Our target is a plasmid stabilization protein from the Parcubacteria group. The site we're looking at is a set of arginine-rich strands, with neighboring loops and a little helix surface.

Here is the target: MAKYIVLTTSLFDREAGKLAKFHRNITDVLSSVIFVLENDPFNNSRHYDIRKLESVKHGEGQFRIRLGQWRIRYDVEDDKVILYSFRDRKEGY

And here is our starting design, an 85-residue minibinder: MSRREKAREELSEDDFDYLLSSITGRPEDVREAHGEILTVVKEAGIEDEELRRELRELAASARDPERARRVIRRIRRILRRHLGQ

A model of the two together, with the target as the first chain:
Amino acid sequence: MAKYIVLTTSLFDREAGKLAKFHRNITDVLSSVIFVLENDPFNNSRHYDIRKLESVKHGEGQFRIRLGQWRIRYDVEDDKVILYSFRDRKEGY
Amino acid sequence: MSRREKAREELSEDDFDYLLSSITGRPEDVREAHGEILTVVKEAGIEDEELRRELRELAASARDPERARRVIRRIRRILRRHLGQ
């Protein structure tokens, strides 16, 4: 049973929508990330490429998960994981 | 693997290209870049006064994307000296 509820922001939704126009696999990528973050958003298992970025303010996505070329920033508030950004390393210009 | 070798993998040239391109004008993009670099510098145990000054400058440039990009380029040059690239 999932320990956290994953929620999105309007910024995340816009970025995901832009990426989906050029990448057919966005839904699969999101499903993979959501599965991880529902259960282990602090990376207690140390299995994931997750880092807390203390320079980022809470409410801006202090945690960052990398999955291949994909980067997602998020915060954790109680039992919620809130997704803030969705970026593609290979298309960043 | 040594701490410096791990740092080379965590902040490759491709990662710097990503960080530079991610600076779009929002302050949180600069703070993300600052946080990524700072974390690697700390984990690698790099102590360099010039690097510390540039990291402070990067944090201060959150609302100035052109300045932030220039600082990130300077940081990349300093890190090349430490990481042997």
């Amino acid at each position: 049973m999932a320990k956290y509820i994953v929620l999105t922001t309007s910024l995340f939704d816009r970025e995901a929508g832009k990426l989906a126009k050029f990448h057919r696999n966005i839904t699969d990528v999101l499903s993979s990330v959501i599965f991880v973050l529902e259960n282990d958003p602090f990376n207690n298992s140390r299995h994931y490429d997750i880092r807390k970025l203390e320079s980022v303010k809470h409410g801006e996505g202090q945690f960052r998960i990398r999955l291949g070329q994909w980067r997602i920033r998020y915060d954790v508030e109680d039992d919620k994981v809130i997704l803030y950004s969705f970026r593609d390393r290979k298309e960043g210009y | 693997m040594s701490r410096r070798e791990k740092a080379r993998e965590e902040l490759s040239e491709d990662d710097f290209d990503y960080l530079l391109s991610s600076i779009t004008g929002r302050p949180e993009d600069v703070r993300e870049a600052h946080g990524e670099i700072l974390t690697v510098v700390k984990e690698a145990g790099i102590e360099d006064e010039e690097l510390r000054r540039e990291l402070r400058e990067l944090a201060a440039s959150a609302r100035d994307p052109e300045r932030a990009r220039r600082v990130i380029r300077r940081i990349r040059r300093i890190l090349r000296r430490h990481l042997g690239q």

Every structure and binding effect you'll meet is computed, and none is measured. Each mutant is made from the running best and compared with it.

## Mutant 1: E28D and E36L

For this binder, E28D with E36L is predicted to hinder binding severely. Both sit in helix 3. Beforehand, E28 lies against the target's like-charged E60, while E36 forms salt bridges with target R51 and R64. Afterward, the binder has no reliable placement. Leucine cannot make those bridges, a plausible cause, though we can't separate the two replacements.

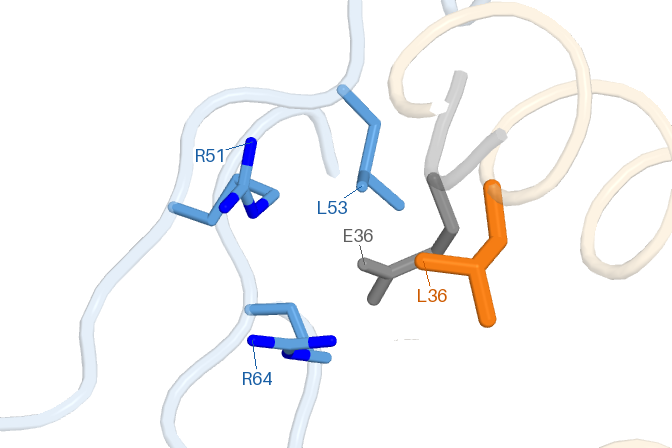
E36L near target R51, L53 and R64, with the old side chain gray, the new one orange and target residues blue. Dashes in these pictures mark polar contacts in a single prediction; the text follows the consensus of the predictions, so the two can differ.

## Mutant 2: Y18Q

If Y18Q goes ahead, we expect the running best to remain by far the better binder. In helix 2, the tyrosine rests against target R71, R87 and R89. With glutamine, no convincing complex emerges, suggesting that those long arginine side chains need a broad ring to lie on.

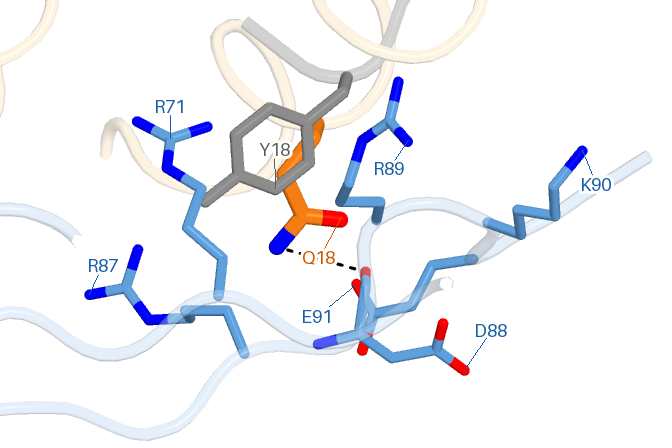
Y18Q beside target R71, R87 and R89.

## Mutant 3: D15E

D15E is predicted to be favorable for binding. This helix 2 aspartate pairs with target R66 and R71; glutamate, one carbon longer, keeps the charge but here pairs only with R71. So the contacts don't explain the gain. We carry D15E forward.

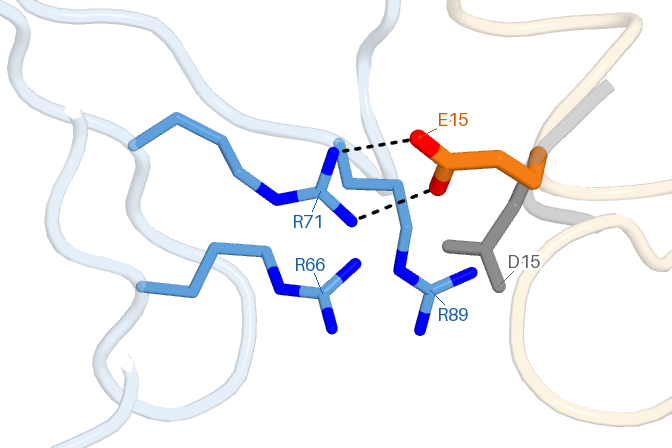
D15E with target R66, R71 and R89.

## Mutant 4: S21K and E43Q

Judged against the running best, S21K with E43Q confers improved predicted binding. In helix 2, serine's hydrogen bond to the backbone of target G92 gives way to a lysine grazing target R89 and K90. In helix 3, position 43 trades its salt bridge with target R51 for a faint contact. Meanwhile, binder S22 gains a backbone hydrogen bond to target R87, which may outweigh those losses. We can't credit either replacement alone, and both stay.

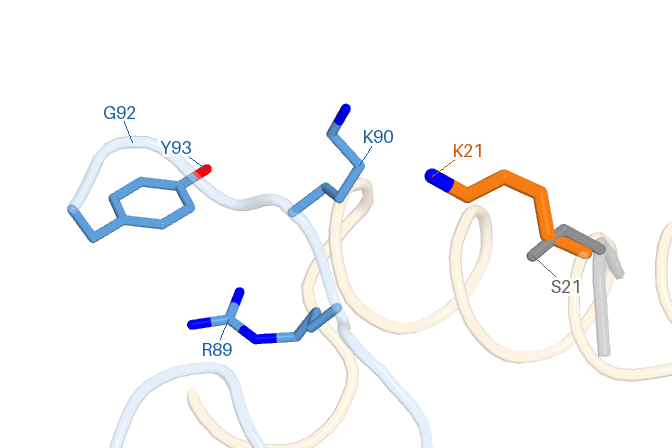
S21K near target R89, K90, G92 and Y93.

## Mutant 5: R31K and E36D

Relative to the running best, R31K with E36D greatly weakens the modelled association. Binder R31, in helix 3, lies along target S55, V56 and K57 and pairs with E60 in that same loop. Binder E36 bridges target R51 and R64. Both charges survive, yet the docking becomes uncertain, so reach or shape probably matters at one position or both.

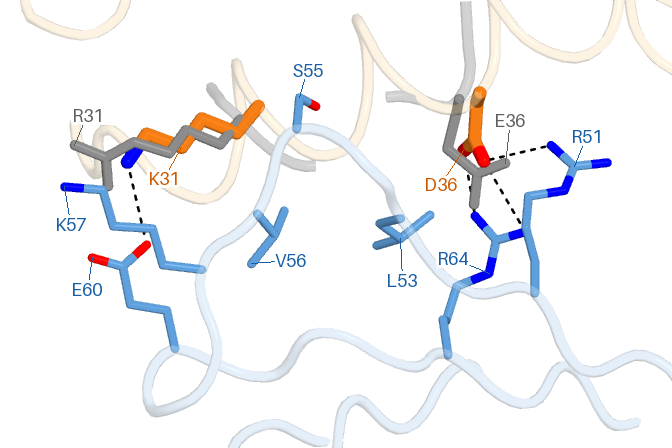
R31K and E36D among target R51, V56, E60 and R64.

## Mutant 6: E28Q

For this binder, E28Q is computed to be roughly binding-neutral. Glutamine still leans on target E60, now without the like charge. Apparently, relieving that repulsion buys little by itself, and we keep E28.

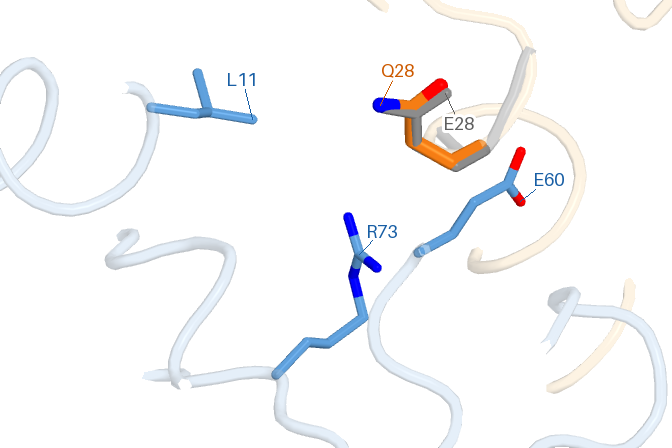
E28Q with target L11, E60 and R73.

## Mutant 7: E15R and E32L

If we make E15R and E32L, the running best is predicted to stay far ahead. In its model, binder E15 now pairs with both target R66 and R71, while E32, in helix 3, touches target L53 and pairs with target R73. The mutant finds no dependable fit. It puts a positive charge among arginines and removes another acid, and either could be responsible.

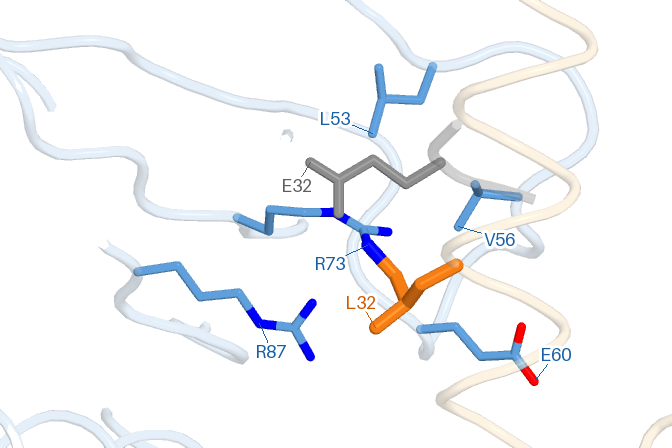
E32L near target L53, V56 and R73.

## Mutant 8: E15D and E28W

E15D with E28W is strongly unfavorable for predicted binding. The restored aspartate keeps target R66 but swaps R71 for R89. Tryptophan keeps the contact with target E60 and reaches target L11, while binder S22 loses its backbone hydrogen bond. Undoing an earlier gain may contribute, as may the bulky ring.

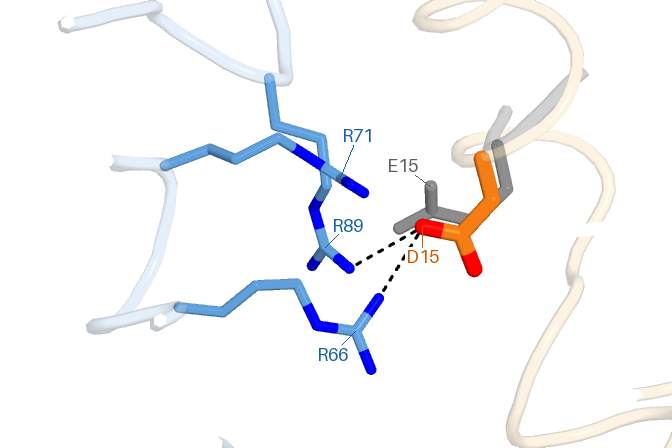
E15D beside target R66, R71 and R89.

## Mutant 9: E10Y and Y18D

Against the running best, E10Y with Y18D confers sharply diminished computed binding. We give up the helix 1 acid that pairs with target R51 and the ring lying on target R71, R87 and R89, and no clear binding mode remains. Given Y18Q, losing the ring could suffice, although neither replacement is tested alone.

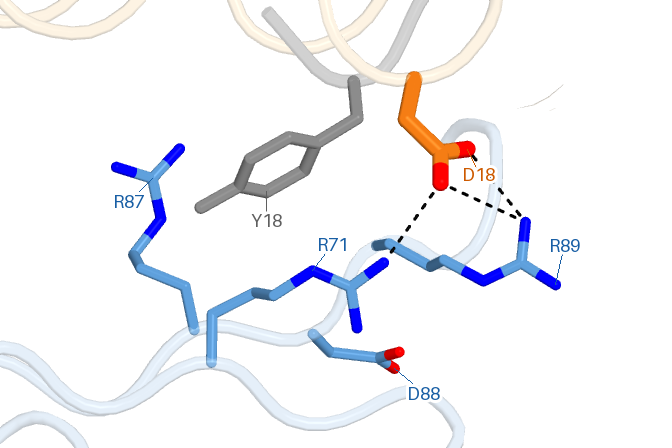
Y18D among target R71, R87, D88 and R89.

## Mutant 10: D14R and E32W

Relative to the running best, D14R with E32W greatly weakens the predicted association. D14, in helix 2, only brushes target R89, whereas E32 holds the salt bridge to target R73. The mutant's position is too uncertain to give us new contacts; charge repulsion, the missing bridge and added bulk are all candidates.

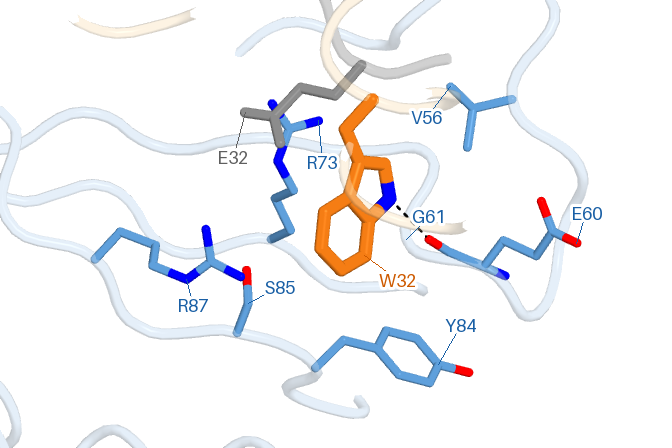
E32W near target V56, R73, Y84 and R87.

## Mutant 11: E32W

For this binder, E32W alone is expected to hinder binding badly, so the damage doesn't require D14R. Tryptophan leaves target L53, nestles against target V56, R73 and S85, and hydrogen-bonds to the backbone of target E60. Binder E36 picks up target R73, and binder L38 and T39 meet target E54. But position 32's salt bridge is gone, along with binder S22's backbone bond. The new contacts seem a poor substitute.

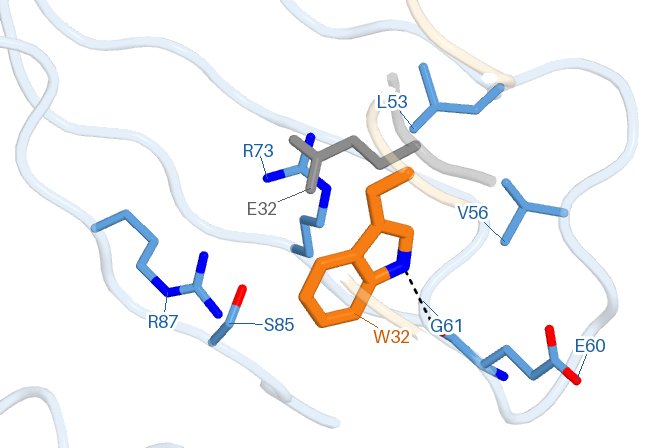
E32W with target L53, V56, E60, R73 and S85.

## Mutant 12: E28K

If E28K goes ahead, the running best remains much the better binder in the prediction. You might expect lysine to pair with target E60, glutamate's like-charged neighbor, but we get no trustworthy arrangement. Perhaps nearby target R73 repels it.

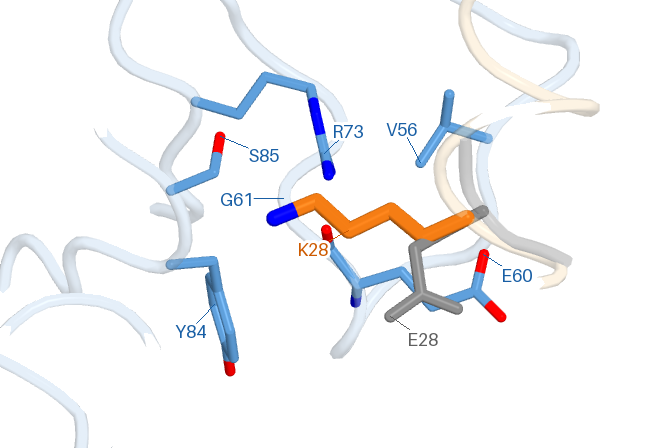
E28K laid onto the earlier design's pose, near target E60, R73 and Y84.

## Mutant 13: R31Q

R31Q is predicted to be highly unfavorable for binding. Glutamine is shorter and cannot form arginine's salt bridge with target E60, and the complex is left unresolved. Since the mutant carrying lysine here also fared poorly, arginine's fit along the loop may matter alongside its charge.

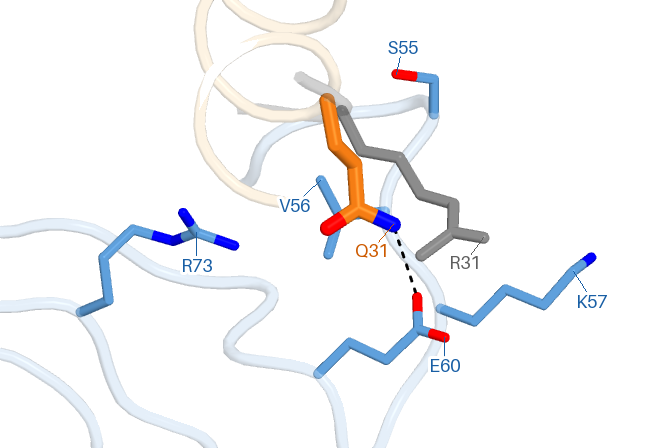
R31Q beside target S55, V56, K57 and E60.

## Mutant 14: E28S

Judged against the running best, E28S improves modelled binding. Serine still touches target E60, sheds the like charge and adds a hydrogen bond to target R73. Remember that neutral glutamine made little difference, so the small size and new bond are the likelier explanation. We carry E28S forward.

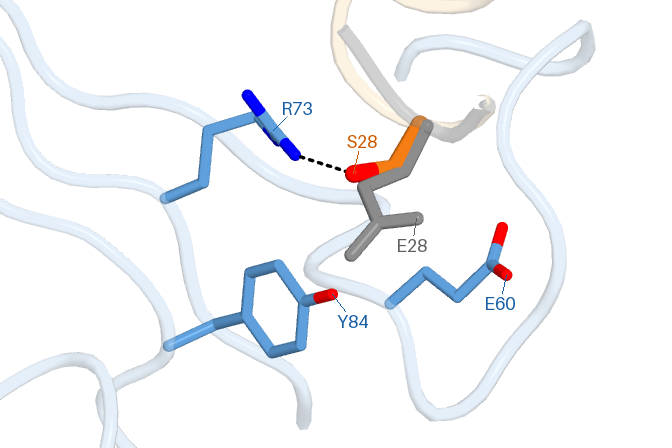
E28S with target E60, R73 and Y84.

## Mutant 15: G35M

Relative to the running best, G35M weakens the computed association a great deal. This helix 3 glycine just skims target L53 and S55; methionine presses on both, and on E54 between them. Elsewhere, binder E10 loses its bridge to target R51, binder R31 its packing with target K57, and binder H34 its hydrogen bond to target S55. The bulk probably nudges the partners out of register.

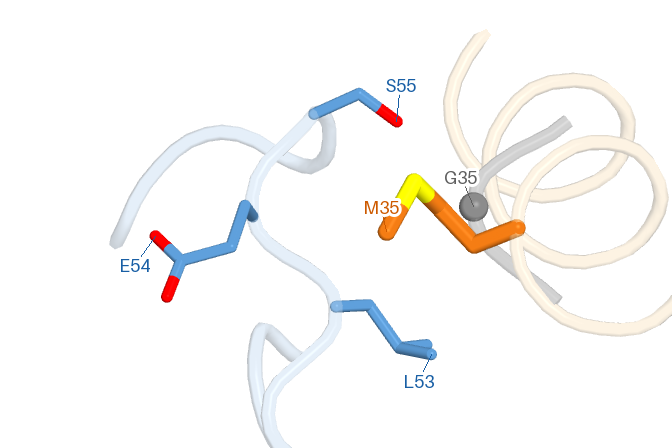
G35M against target L53, E54 and S55.

## Mutant 16: E36Y

For this binder, E36Y is predicted to hinder binding heavily. Glutamate touches target L53 and bridges target R51 and R64; with tyrosine, no credible docking appears. Together with the leucine and aspartate mutants, this suggests a need for both negative charge and reach.

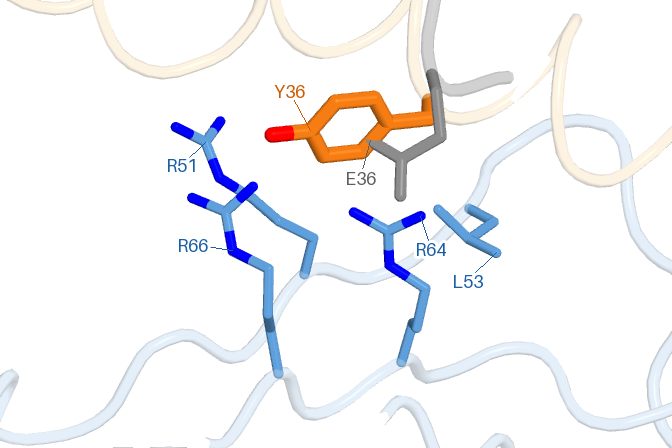
E36Y among target R51, L53, R64 and R66.

## What this target wants

Our overall best is mutant 14, carrying D15E, S21K, E28S and E43Q. It is predicted to bind far better than the start, with a confidently modelled interface in which binder K21 now pairs with target E91.

Here is its sequence: MSRREKAREELSEDEFDYLLKSITGRPSDVREAHGEILTVVKQAGIEDEELRRELRELAASARDPERARRVIRRIRRILRRHLGQ

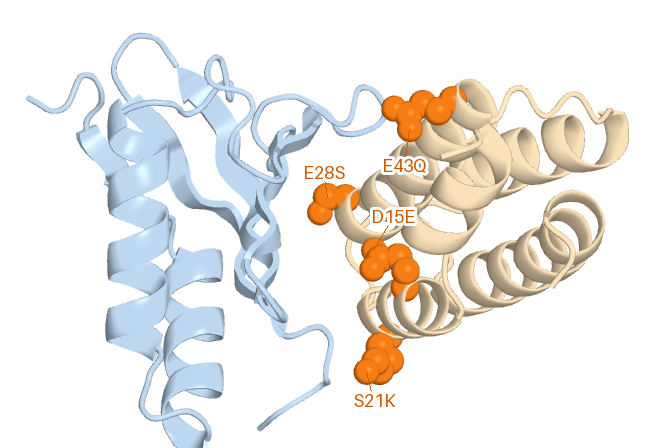
The final complex, with the target pale blue, the binder pale orange and side chains that differ from the start as orange spheres.

So, the predictions favor a binder that meets this target's arginines with glutamates: position 15 for target R66 and R71, 32 for R73, and 36 for R51 and R64. Binder E10, D14 and D29 add salt bridges, though none is tested alone. The predictions also favor tyrosine at binder position 18, arginine at 31, a small hydrogen-bonding serine at 28, and K21 together with Q43.

They argue against removing those key acids or that ring, putting lysine at 28, or adding bulk at 32 or 35. And take care even when you keep the charge, because on this surface side-chain length appears to matter too.